The target is aminoglycoside 6'-N-acetyltransferase I from Alkalibacterium.

Target sequence: MKQIFVDVFSAEPWNDKWVDDAQVDSYLKDLTDYGNTLSFVLVDESDAVIGGALGYVTNWWEGREYYIKEFFVKESEQKQGLGSFFMKELSVHLKTLEIDYITLVTDYSVPAFSFYKKNGFKESTETAFMVRRIPD

Starting minibinder sequence: MKLEILENIISIRVGKDGEAELLVRVRDDDGNEYLARARILRLEGNYIYLAIEDDGEDYELPIRLN

Predicted structure:
Amino acid sequence: MKQIFVDVFSAEPWNDKWVDDAQVDSYLKDLTDYGNTLSFVLVDESDAVIGGALGYVTNWWEGREYYIKEFFVKESEQKQGLGSFFMKELSVHLKTLEIDYITLVTDYSVPAFSFYKKNGFKESTETAFMVRRIPD
Amino acid sequence: MKLEILENIISIRVGKDGEAELLVRVRDDDGNEYLARARILRLEGNYIYLAIEDDGEDYELPIRLN
Repeated sequence: MKQIFVDVFSAEPWNDKWVDDAQVDSYLKDLTDYGNTLSFVLVDESDAVIGGALGYVTNWWEGREYYIKEFFVKESEQKQGLGSFFMKELSVHLKTLEIDYITLVTDYSVPAFSFYKKNGFKESTETAFMVRRIPD
Repeated sequence: MKLEILENIISIRVGKDGEAELLVRVRDDDGNEYLARARILRLEGNYIYLAIEDDGEDYELPIRLN
């Protein structure tokens, strides 16, 4: 999983610049080992990891939600519709768990935006993602 | 035989023709680690319950949401 994650997000358009392997390990541990985490990996017939969905479950007042923190498919597999397949399979299993909503944050300018729209996601019009850098 | 789920990660295997199989990583009494076929049953409290198939037998085991 880690190498596929790094390969996907170190390439265009994200161009992530991880300082070292330990920084990546720490981040992935934050997403899998704490809170209400629920993680899925996509594997091929040889059981090699070819994608992942890392997120957590919240019991919101409108129902259970799965927040996707990271969603990725191996770069060589992205052309074959595996992302949509993975999202579809994920949704089936989440529905079995009575999780009715998937939420995420993505950028307008990356290919992932169109991918999520194609897979049934709708942009929220009533909420904003707010960022404040804490001053030195 | 007793199975133990090793991690809170659920695997989806893509088969030929786009079929999918749900799996979890387990360890048996002999210390062998492998992906076992599973079905998601329900979420109760902080636990997801899985039906895990091994050698013709079904086991119900939980994954704890941390």

All structures here are computed, and so is every verdict on whether a change raises, lowers or preserves binding; nothing is measured.

The likely effect of I9H/L35R is that binding gets neither stronger nor weaker. On the binder's first strand, histidine at position 9 lies against target S39 and V41 just as isoleucine does, so this contact seems not to require an aliphatic side chain. On the third strand, L35 rests against target D47. An arginine there could in principle pair with the aspartate, but it only grazes it. The starting design remains the parent sequence.

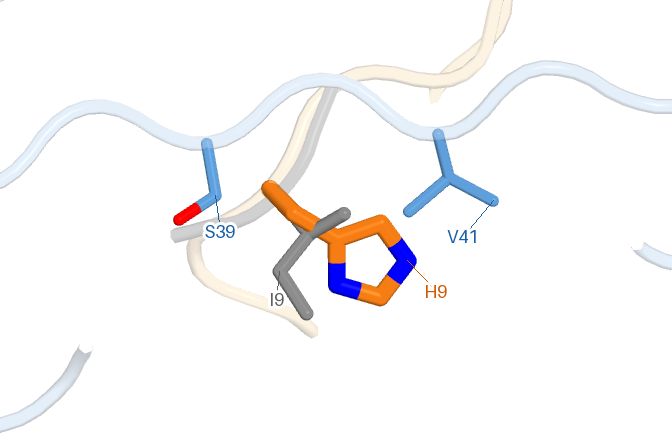
Close-up of I9H with target S39 and V41, showing the old side chain in gray, the new one in orange and the target's residues in blue. Here and below, any dashes link polar atoms that lie close in one sampled model; the description keeps to bonds found in a majority of the models.

The L6I/G15K mutant is predicted to bind the target more strongly than the parent sequence. Binder position 6, in a loop, makes no lasting contact with the target as either leucine or isoleucine. Position 15, at the end of the first strand, only brushes target E45 before and after. A lysine near this acidic loop may be electrostatically helpful, but no salt bridge appears, and the contacts do not account for the gain. Neither mutation can be credited alone, and both enter the parent sequence.

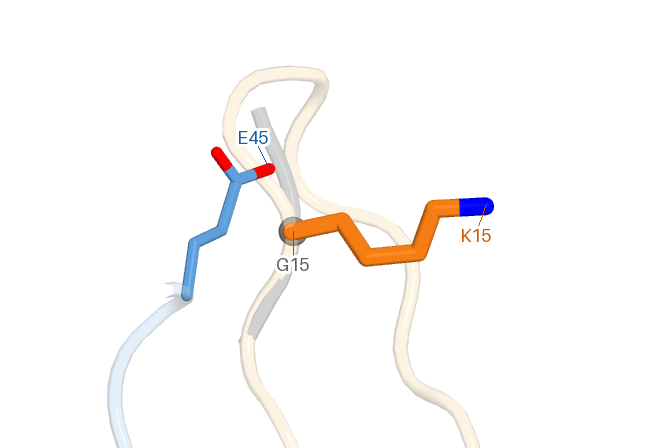
Close-up of G15K with target E45.

According to the structural model, A20M leaves binding to the target unaffected. Alanine on the binder's second strand already touches F85 and E89 of a target helix, and the longer methionine meets the same residues. Elsewhere, small gains and losses accompany each other: binder K15 settles against target E45, for instance, while binder I12 leaves target E89. Extra bulk seems to be tolerated without reward, and A20 stays.

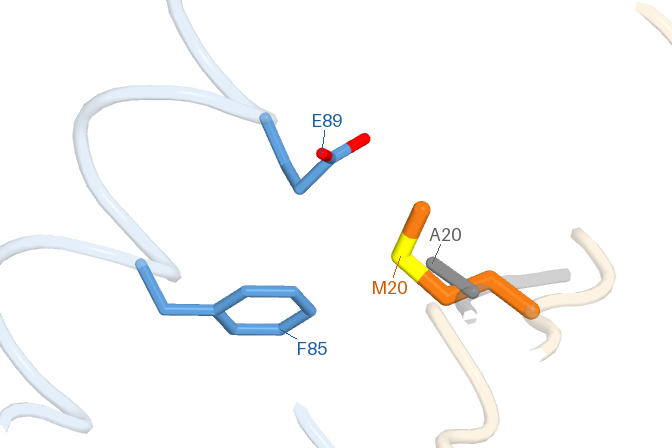
Close-up of A20M with target F85 and E89.

After K16E/I48F, predicted binding deteriorates. Binder loop residue 16 keeps its backbone hydrogen bond and its packing with target E45, but the glutamate now brings one negative charge close to another. On the fourth strand, F48 contacts target L38 and L97, as I48 does, with a larger and more rigid side chain. Charge repulsion is a plausible cause, though a poor fit of the ring could also contribute. Neither mutation is kept.

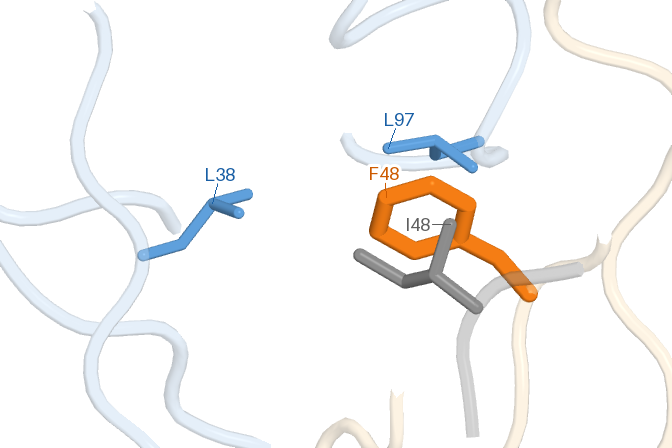
Close-up of I48F with target L38 and L97.

The likely effect of L22K is that binding gets much weaker. L22, on the binder's second strand, lies against H93 of the target helix. Lysine still reaches H93, so the list of partners says little about so large a loss. A reasonable inference is that this site needs a well-fitted nonpolar side chain, and that a charged amine is costly to shield from water when it gains no salt bridge in return. The parent sequence retains L22.

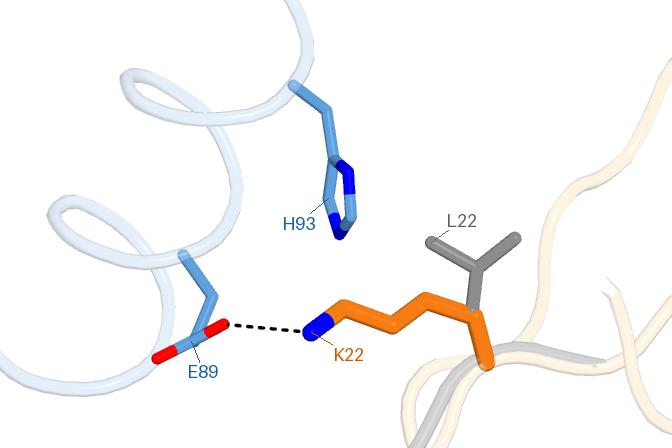
Close-up of L22K with target E89 and H93.

For the V14I/L43Q mutant, the prediction is weaker binding than for the parent sequence. On the binder's first strand, I14 preserves the valine's packing with target L42 and F85 and its backbone pairing with target V43. The clearer change is on the third strand, where glutamine at position 43 forms a hydrogen bond to target R64 but gives up the leucine's packing against R64 and L97. That may be a poor trade, although crowding by I14 cannot be excluded. Both mutations are dropped.

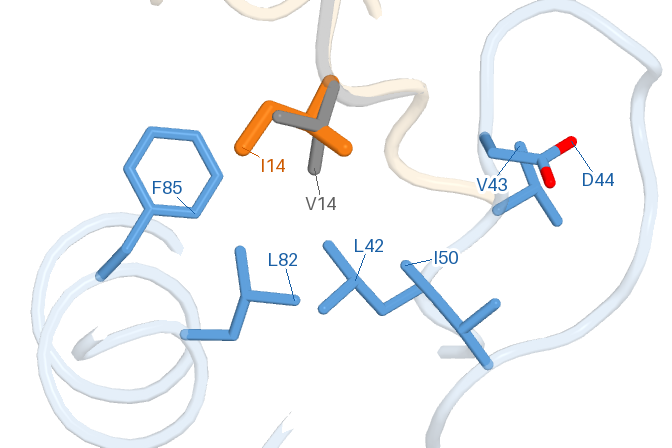
Close-up of V14I with target L42, V43, D44, I50, L82 and F85.

In the structural model, V14P leaves binding about where it is. Proline has no backbone NH to donate, and binder position 14 loses its pairing with target V43, while nearby K16 loses its backbone hydrogen bond to target E45. The ring still sits against target L42 and F85, and binder S11 and I12 pick up contacts with target V43 and F40, respectively. Packing may therefore offset the lost hydrogen bonds at this end of the strand. V14 is retained.

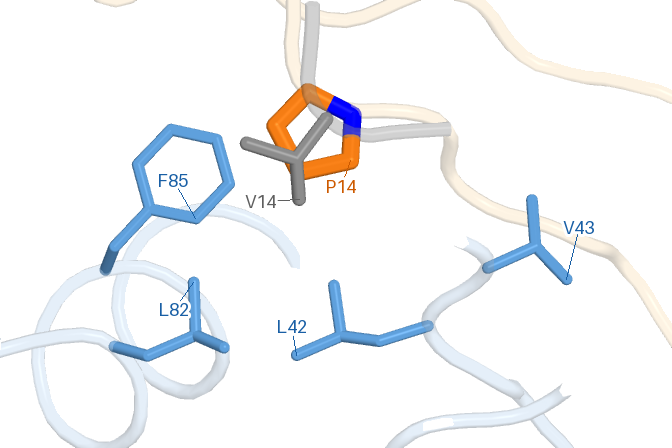
Close-up of V14P with target L42, V43, L82 and F85.

Computed binding after E7M remains comparable. Neither glutamate nor methionine at this position, early in the binder's first strand, holds a steady contact with the target. There is some rearrangement, as binder N66 gains backbone hydrogen bonds with target G35 and N36 and binder N8 loses its pairing with target S39. A nonpolar side chain presumably offers little when it has no surface to cover, and the parent sequence is unchanged.

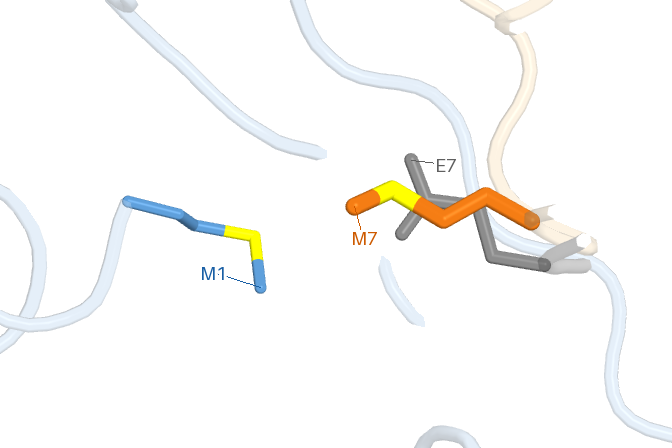
Close-up of E7M with target M1.

The likely effect of L43M is that binding gets stronger. Like leucine, methionine on the binder's third strand lies against target R64 and L97. Since the partners are the same, the gain may come from fit: an unbranched, flexible side chain can adapt to both the leucine and the long arginine. This reading agrees with the earlier glutamine mutant, in which a polar group loses that packing. M43 joins the parent sequence.

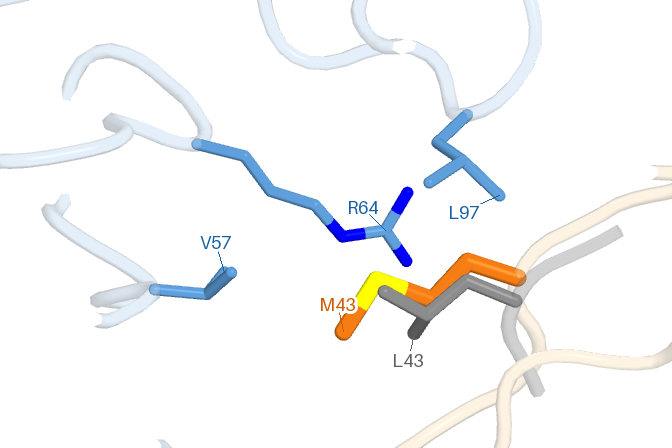
Close-up of L43M with target V57, R64 and L97.

The S11Y mutant is expected to bind more strongly than the parent sequence. Serine, in the middle of the binder's first strand, hardly reaches target V41, whereas tyrosine packs against it. Binder I9 also regains contact with target S39. The aromatic ring probably helps by covering a nonpolar part of the target strand that serine leaves open. Y11 is carried forward.

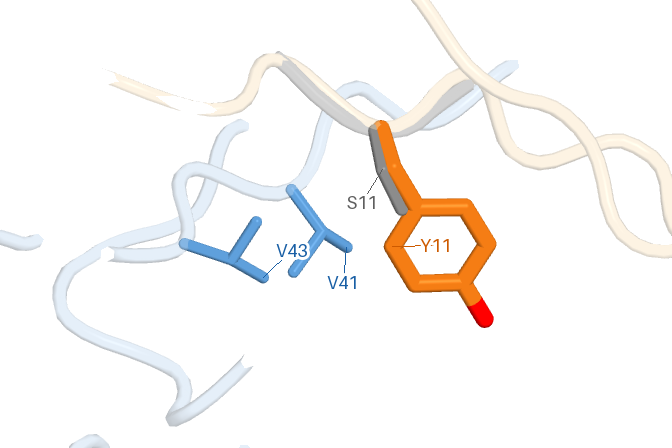
Close-up of S11Y with target V41 and V43.

According to the structural model, Y11F has no appreciable effect on binding. This mutation removes only the hydroxyl group, and the binder's phenylalanine still rests on target V41. The comparison suggests that the benefit at position 11 comes from the ring and that the hydroxyl adds little. The parent sequence keeps tyrosine.

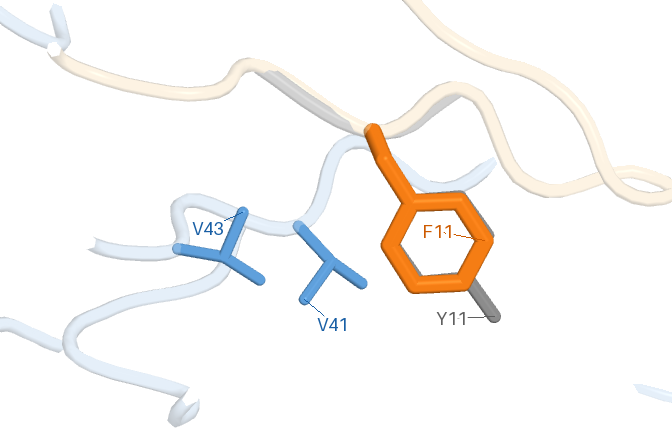
Close-up of Y11F with target V41 and V43.

With L65M, predicted binding to the target deteriorates. L65, in the binder's C-terminal loop, lies against target V57. Methionine keeps this contact, adds one with target N36, and forms backbone hydrogen bonds with target N36 and T37, while binder I12 loses touch with target F40. The local contacts do not explain the decline, which shows that a richer set of contacts need not mean a more favorable prediction. L65 stays.

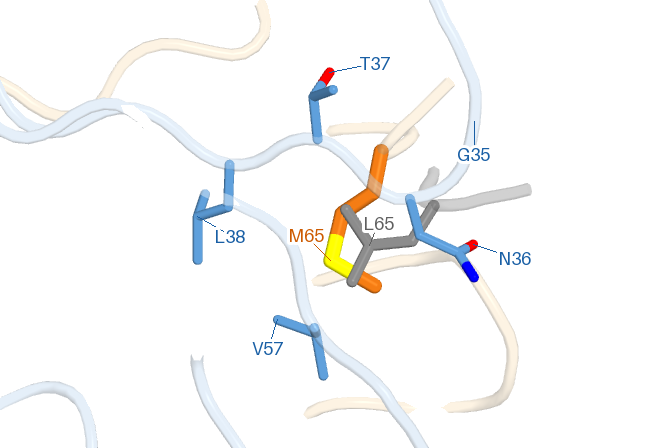
Close-up of L65M with target G35, N36, T37, L38 and V57.

L41M is likely to make binding neither stronger nor weaker. Position 41, on the binder's third strand, only skims target T96 with either side chain. The same substitution that helps at position 43 thus brings nothing here, probably because there is almost no target surface to fit against. It is not adopted.

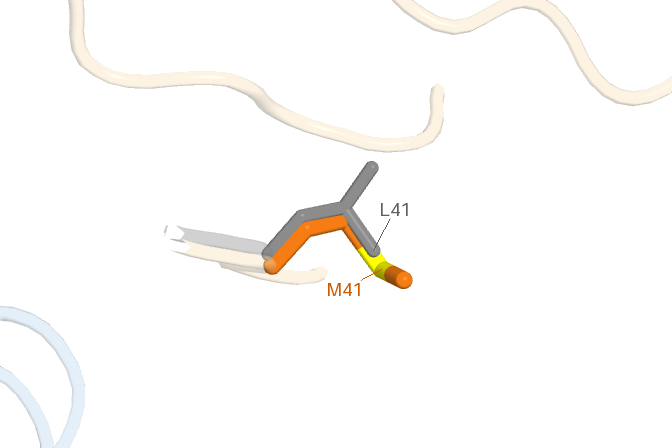
Close-up of L41M, with no target residue near enough to be drawn.

The L65K mutant is predicted to bind less strongly than the parent sequence. The binder's lysine abandons target V57, moving against target G35 and hydrogen bonding to the backbone of G35 and T37. Binder M43 now touches V57, but binder N8 loses its hydrogen bond to the T37 backbone. Both replacements for L65 draw this residue toward target residues 35 to 37, and both fare worse, so leucine may seat the binder's tail better. The parent sequence keeps it.

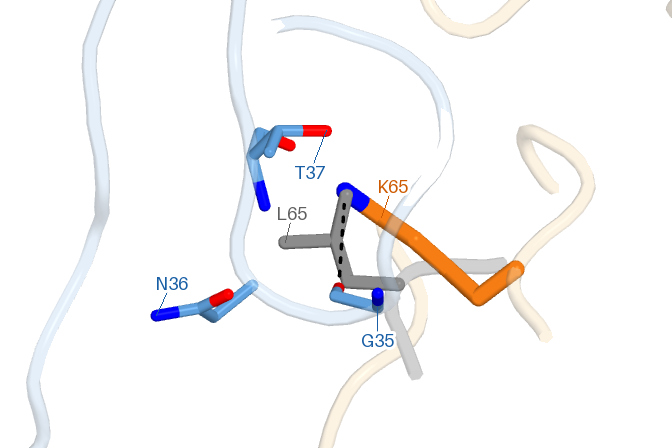
Close-up of L65K with target G35, N36 and T37, the old binder being laid onto the new pose.

According to the structural model, L22F decreases binding to the target. Phenylalanine contacts target H93 as the binder's leucine does, and nothing else changes in the contacts to explain the loss. Taken with the larger penalty for lysine, this suggests that being nonpolar is only part of the requirement. Size and shape seem to matter too, with leucine fitting the helix better than a flat ring. L22 remains.

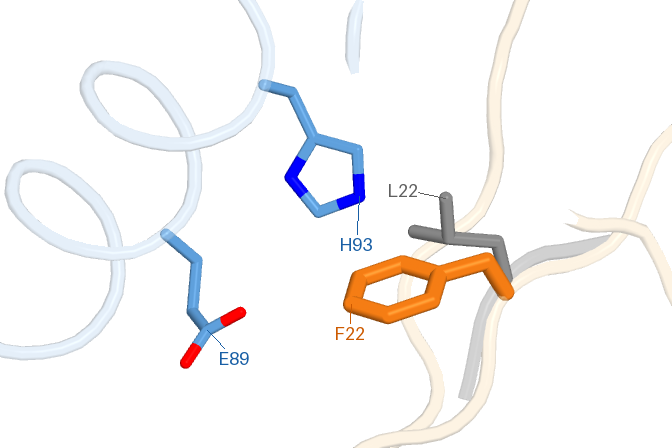
Close-up of L22F with target E89 and H93.

Computed binding after K16R/I40V stays comparable. The binder's R16 maintains the backbone hydrogen bond and packing with target E45 and adds a salt bridge to it. On the third strand, the smaller V40 keeps the isoleucine's contacts with target H93 and L97 and also touches T96. Both mutations may be neutral, or their effects may cancel; exposed salt bridges often contribute little because water competes for the charges. Neither is carried forward.

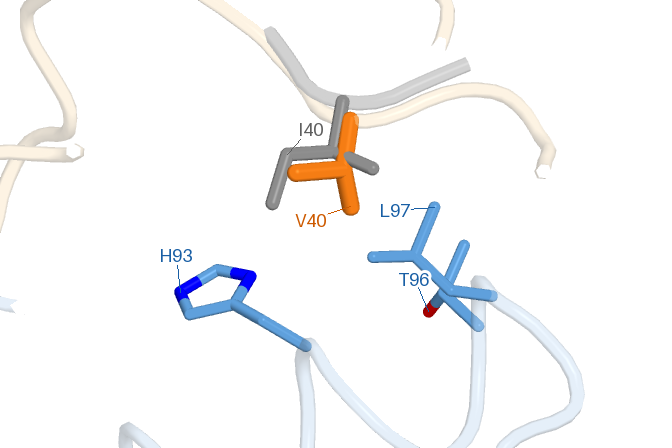
Close-up of I40V with target H93, T96 and L97.

The likely effect of I12W is that binding gets weaker. I12, on the binder's first strand, sits among target F40, L42 and F86, with its backbone paired to target V41 and V43. Tryptophan keeps all of this and extends to target E89, L90 and H93. However, binder V14 loses contact with target L42, and binder K16 no longer packs against target E45. The indole probably overfills the space between the target's strand and helix and displaces its neighbors. I12 is retained.

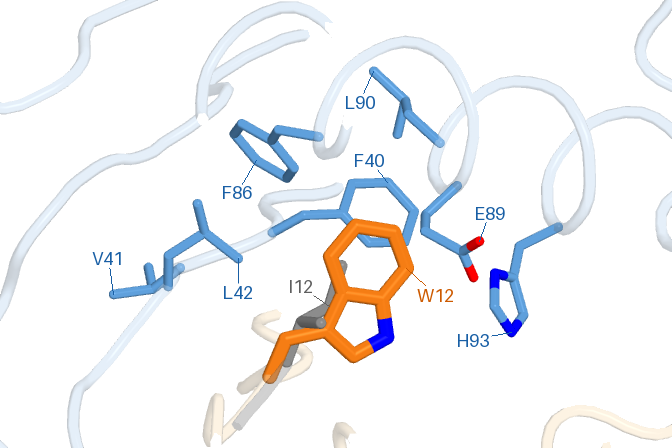
Close-up of I12W with target F40, V41, L42, F86, E89, L90 and H93.

The best design overall carries L6I/S11Y/G15K/L43M. It is predicted to bind far more strongly than the starting design, and its interface is modelled with confidence.

Final sequence: MKLEIIENIIYIRVKKDGEAELLVRVRDDDGNEYLARARILRMEGNYIYLAIEDDGEDYELPIRLN

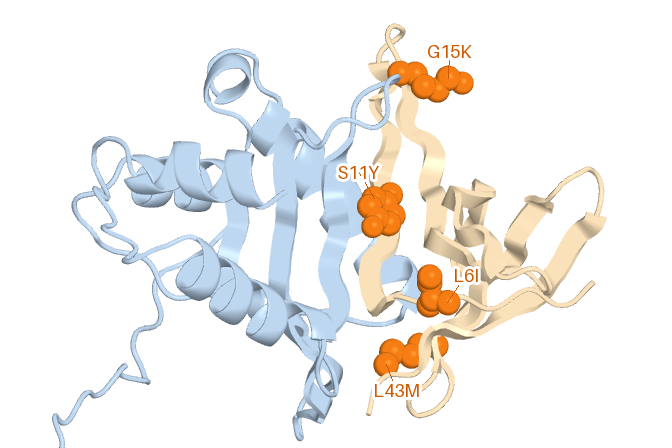
The whole final complex, with the target in pale blue, the binder in pale orange and the side chains that differ from the start as orange spheres.

For this target, the predictions favor a binder strand, here residues 8 to 14, that pairs through its backbone with target S39, V41 and V43. Along it they favor isoleucine at binder position 12 against target F40, L42 and F86, an aromatic ring at 11 over target V41, and a compact nonpolar residue at 14 against target L42 and F85. Binder I10 adds packing with target L38 and F40, and R13 forms a salt bridge with target D47, though neither is varied here. Near target E45, designs with basic residues at binder positions 15 and 16 fare well, but this evidence comes from paired mutations.

Beyond the strand, the predictions favor well-fitted nonpolar side chains: leucine at binder position 22 against target H93, methionine at 43 against R64 and L97, and leucine at 65 against V57. Aliphatic residues at binder positions 40 and 48 complete the cover of target L97. The predictions argue most strongly against lysine at 22, and also against large rings at 12 or 22 and methionine or lysine at 65. Glutamate at 16, phenylalanine at 48, isoleucine at 14 and glutamine at 43 are suspect, although none is tested alone. Throughout, the predictions appear to reward a side chain that fits its site more than one that simply touches more of the target.